A binder for the DUF72 domain-containing protein from Rhodoferax sp. TS-BS-61-7 faces a site where nonpolar side chains lie among charged groups and backbone amides. Covering the nonpolar surface sheds water favorably, but polar groups buried along with it need new partners. Here a 92-residue helical minibinder is altered in steps, each compared with the parent, the best design up to that point. All structures and binding effects described are computed, and none is measured.

Target sequence: MTVAQGTVLYRGTWLAPGRKFPDGSWFTPIFDKAVQYVGHTKYGLTPNQLESSIPFIFKTQVRREATFIVLEQSHIAAFERAYHPRAWQHEWLPEDIGKAIAMLPDSEGVVGFYRPVTEEYFFYDPSAEIDLVGKWEGMEALTELARVQPAEFE

Starting binder sequence: MDDKKKKLEEYIEKNDNKFAIAYALTRYLRYQVKKHKDNPELKKELYEEFDKLIERMKKNTNIKEIKKEALETAKKWEKLIEEAEKEKKKKK

The starting binder cannot be placed reliably on the target.

In step 1, A22E in binder helix 2 underperforms in silico. A methyl group gives way to a larger, charged side chain, but neither design has a dependable pose, so contacts cannot explain the result.

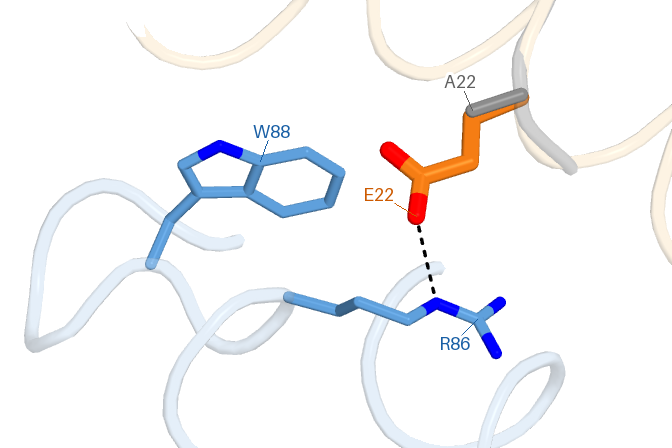
A22E near target R86 and W88, with the parent overlaid on the new pose, the old side chain gray, the new one orange and target residues blue. These views use one predicted model apiece and draw its polar contacts as dashes; some don't hold up in repeat predictions, and the text doesn't count them.

Step 2, K18L/F19R/Y47V, is predicted to bind worse. It shifts a positive charge along helix 2 and removes aromatic rings from helices 2 and 3. The binder's placement remains uncertain.

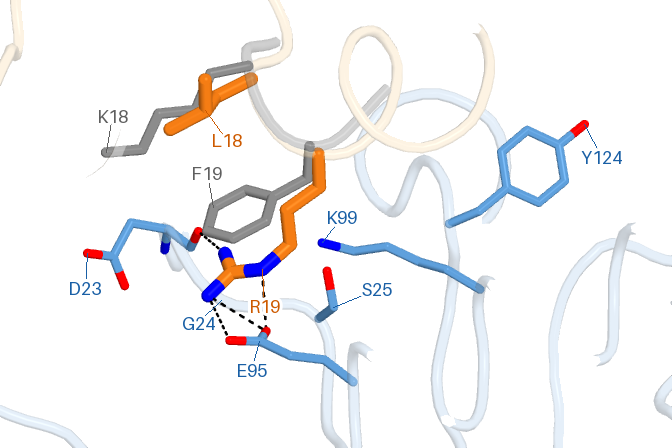
K18L and F19R with target D23, E95 and Y124, the parent overlaid on the new pose.

T26V/R30P/Y47A, in step 3, also underperforms in silico. Proline lacks a backbone NH and may disturb helix 2, although there is no trustworthy interface against which to check this.

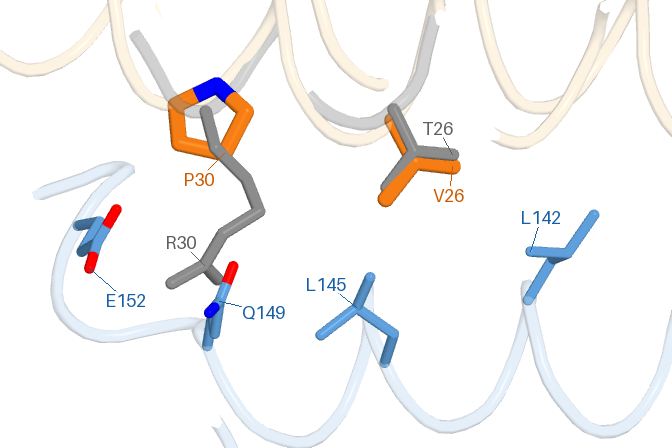
T26V and R30P with target L142, L145 and Q149, the parent overlaid on the new pose.

With Y23F/F50A in step 4, predicted binding is worse. Helix 2 loses a hydroxyl and helix 3 a large nonpolar group, and no clear binding mode emerges.

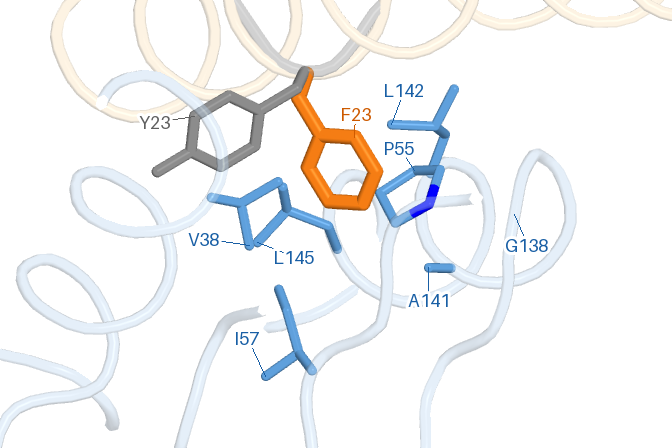
Y23F with target V38, P55, L142 and L145, the parent overlaid on the new pose.

Step 5 introduces N17S/A22Y/I54L and underperforms in silico. These changes, in a loop and in helices 2 and 3, leave the pose unresolved. The starting design is still the parent.

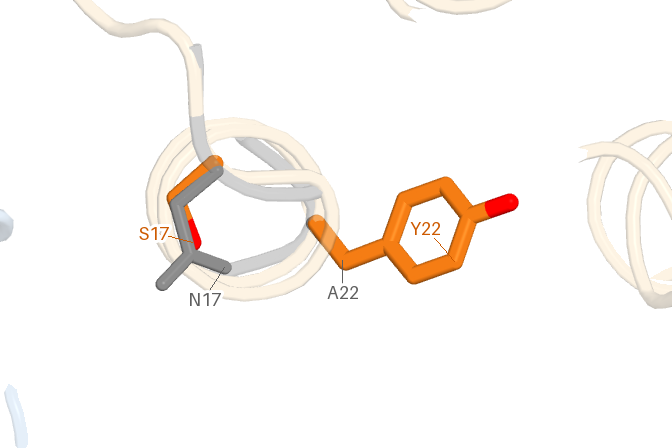
N17S and A22Y, the parent overlaid on the new pose, with no target residue near enough to draw.

In step 6, K34Y outperforms in silico and becomes the parent. The binder now adopts a defined pose, with Y34 on helix 2 resting against target P150. An aromatic face suits a proline ring and plausibly offers a firmer seat than flexible, charged lysine.

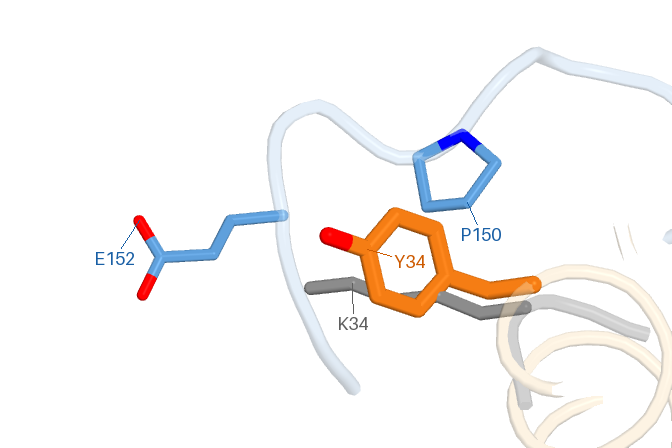
K34Y beside target P150 and E152.

Step 7, R30Y/K58R, is predicted to bind far worse and is discarded. In the parent, binder R30 hydrogen-bonds to the backbone of target L145 and V148, lies against target L145, A146 and P150, and forms a salt bridge with target E154. Binder K58, on helix 3, contacts target M139. The variant has no reliable pose, and this step alone cannot say which change is responsible.

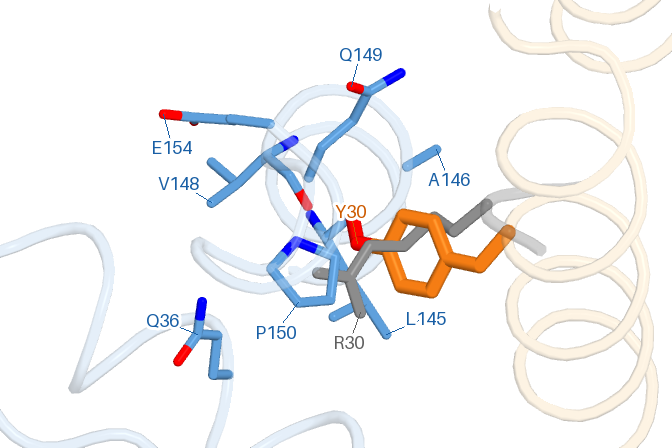
R30Y with target L145, A146, V148, P150 and E154.

K4R/Y23L, in step 8, is predicted to bind better and is carried forward. Binder Y23 contacts target W14, G39, L142 and L145 and hydrogen-bonds to the G39 backbone; leucine retains only W14 and L142. Nearby, binder T26 shifts from target L142 to L145. Position 4, in helix 1, makes no lasting target contact as either residue. Leucine suits this nonpolar patch, but the contacts do not explain the gain or assign it to either change.

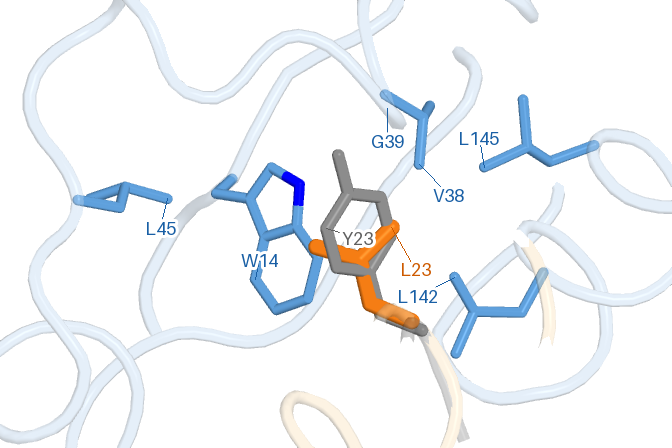
Y23L with target W14, G39, L142 and L145.

In step 9, F19Y leaves predicted binding about the same, and the parent is retained. Either ring sits among target W14, I54, P55, G138 and M139, suggesting that the hydroxyl is tolerated but adds little. New contacts from binder Y34 to target E152 and F153 bring no evident net benefit.

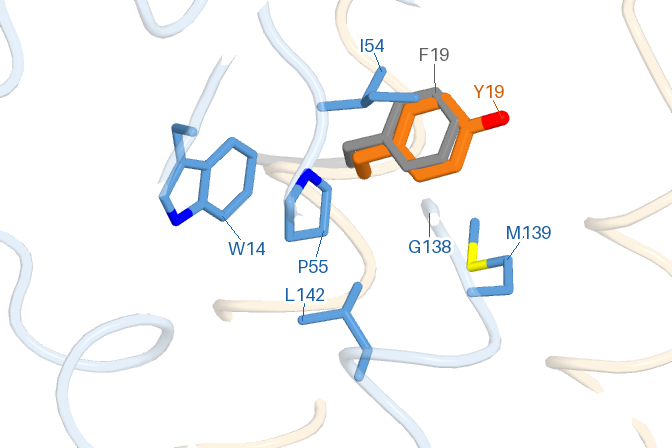
F19Y among target W14, I54, P55, G138 and M139.

Step 10 combines R27Q/R30Q/I54V, which underperforms in silico and is dropped. Binder Q27 gains a hydrogen bond to the target G39 backbone, and binder Y34 reaches target F153. Binder Q30 keeps the backbone bond to target L145 and shifts its packing to P150 and F153, but loses the V148 bond and the E154 salt bridge. Binder V54 only grazes target M139, which isoleucine covers. The losses may outweigh the gains, though no change is isolated.

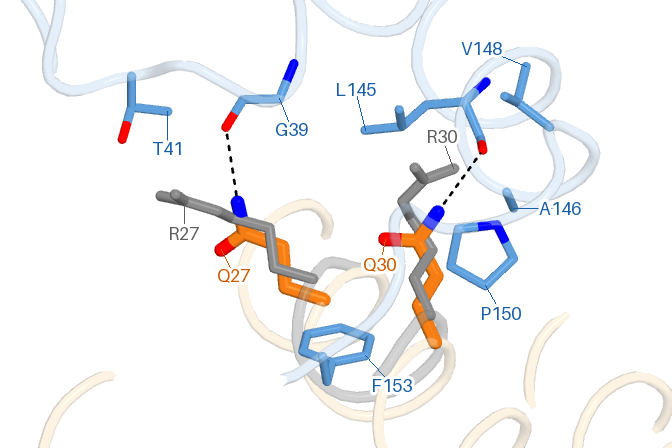
R27Q and R30Q with target G39, L145, V148 and F153.

Predicted binding is worse with D51N in step 11, so aspartate stays. The salt bridge from this helix 3 position to target R147 disappears, as does the contact of binder Y47 with that arginine. Because asparagine is nearly the same size, the lost charge is the likely cause.

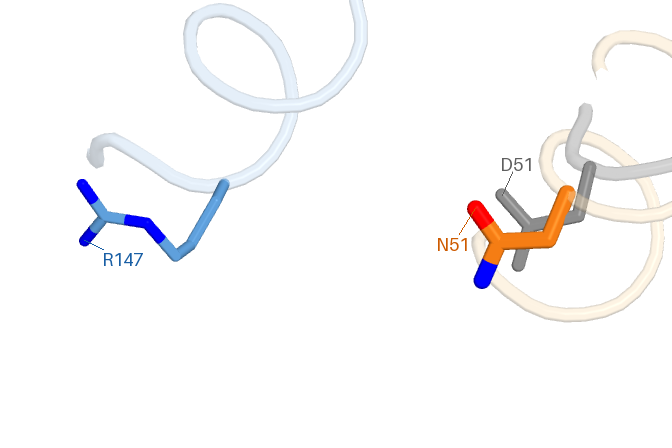
D51N beside target R147.

In step 12, N15S/A20R/R27E outperforms in silico and supplies the next parent. Where binder A20 scarcely reaches target W14 and L50, R20 lies against both, probably helped by its long methylene chain and flat guanidinium group. Binder loop residue S15 now brushes target E51, position 27 stays marginal despite its charge reversal, and binder Y34 adds target F153. The packing of R20 is a plausible source of the gain, but it is not tested separately.

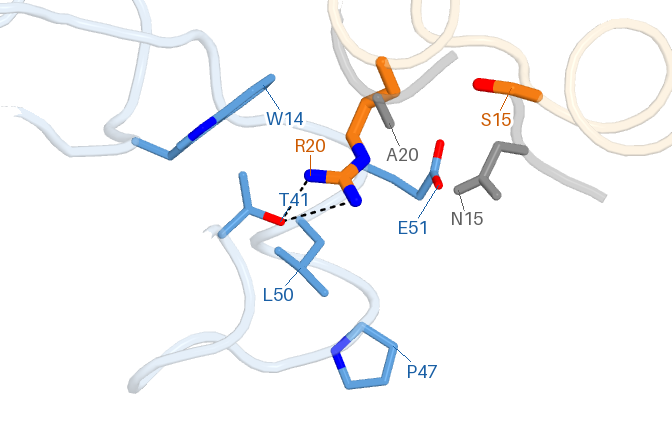
N15S and A20R with target W14, L50 and E51.

Step 13, K18G/L23Q/F50L, is predicted to bind far worse and is not kept. In the parent, binder K18 meets target M139, binder L23 meets target W14 and L142, and binder F50 meets target A146. The variant can no longer be placed with confidence. Glycine may loosen helix 2, glutamine brings a polar amide to a nonpolar patch, and leucine may not fill the space of the ring; any of these could contribute.

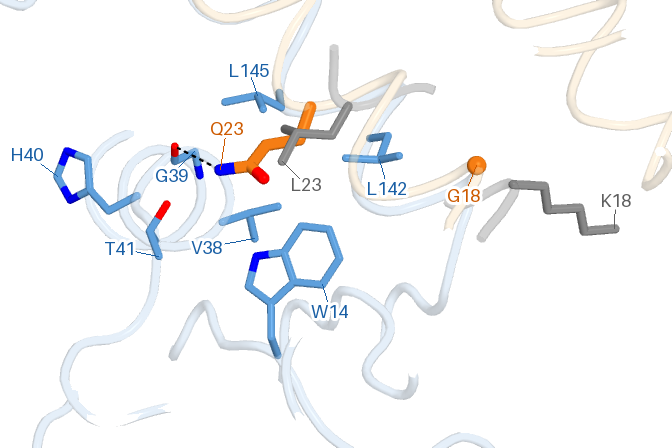
K18G and L23Q with target W14, G39, L142 and L145.

R30Y alone, in step 14, underperforms by a wide margin in silico, and arginine is retained. The defined pose is lost, and with it the hydrogen bonds to the backbone of target L145 and V148. Tyrosine presumably cannot span these carbonyls as a guanidinium group can. This change could by itself account for step 7, and the result fits the poorer showing of the Q30 variant in step 10.

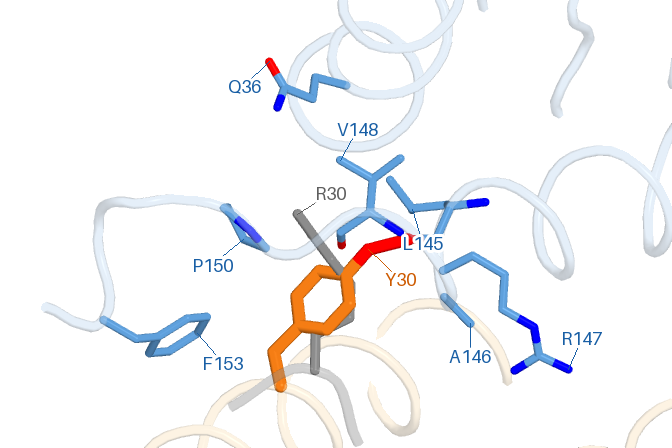
R30Y with target L145, A146, V148 and F153.

Step 15, L23Y/Y47R/K92Q, is predicted to bind better and is adopted. Binder Y23 recovers its contacts with target G39 and L145, including the G39 backbone bond. Binder R47 preserves tyrosine's hydrogen bond to the target A146 backbone but not its packing against A146 and R147, and the salt bridge from binder D51 also goes. Elsewhere, target E51 gains hydrogen bonds from binder Y11 and S15 and a contact from binder R20. Terminal position 92 has no persistent target contact before or after. Since Y23L and its reversal each appear in a successful combination, neither residue is shown to be superior.

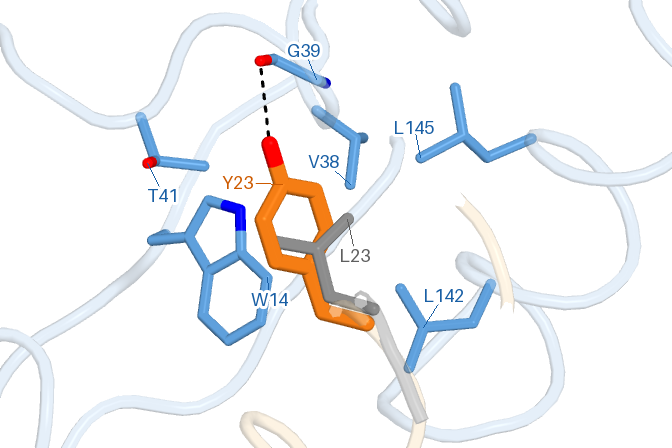
L23Y with target W14, G39, L142 and L145.

The best design overall is that of step 15, which carries K4R/N15S/A20R/R27E/K34Y/Y47R/K92Q relative to the start. It is predicted to bind far better than the starting binder, with a confidently modelled interface.

Final binder sequence: MDDRKKKLEEYIEKSDNKFRIAYALTEYLRYQVYKHKDNPELKKELREEFDKLIERMKKNTNIKEIKKEALETAKKWEKLIEEAEKEKKKKQ

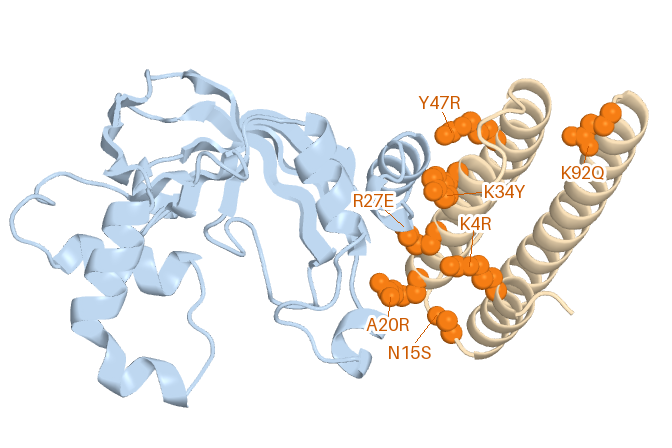
The final complex, with the target pale blue, the binder pale orange and side chains that differ from the start as orange spheres.

The predictions favor an interface carried by binder helix 2. Best supported are arginine at position 30, donating hydrogen bonds to the backbone of target L145 and V148, and tyrosine at 34, against target P150 and F153. Around target W14, the favored designs have an aromatic ring at binder position 19, a long arginine at 20, and tyrosine or leucine at 23. Binder K18, A22, I54, M57 and K58 surround target M139, binder T26 and F50 cover target A146, and polar groups on binder Y11, S15 and N17 engage target E51. Aspartate is preferred to asparagine at binder position 51 where it pairs with target R147, although the final model lacks that bridge.

The clearest change to avoid is R30Y. Glycine at 18, glutamine at 23 or 30, and smaller side chains at 50 or 54 also warrant caution, though they are predicted to bind worse only as parts of combinations.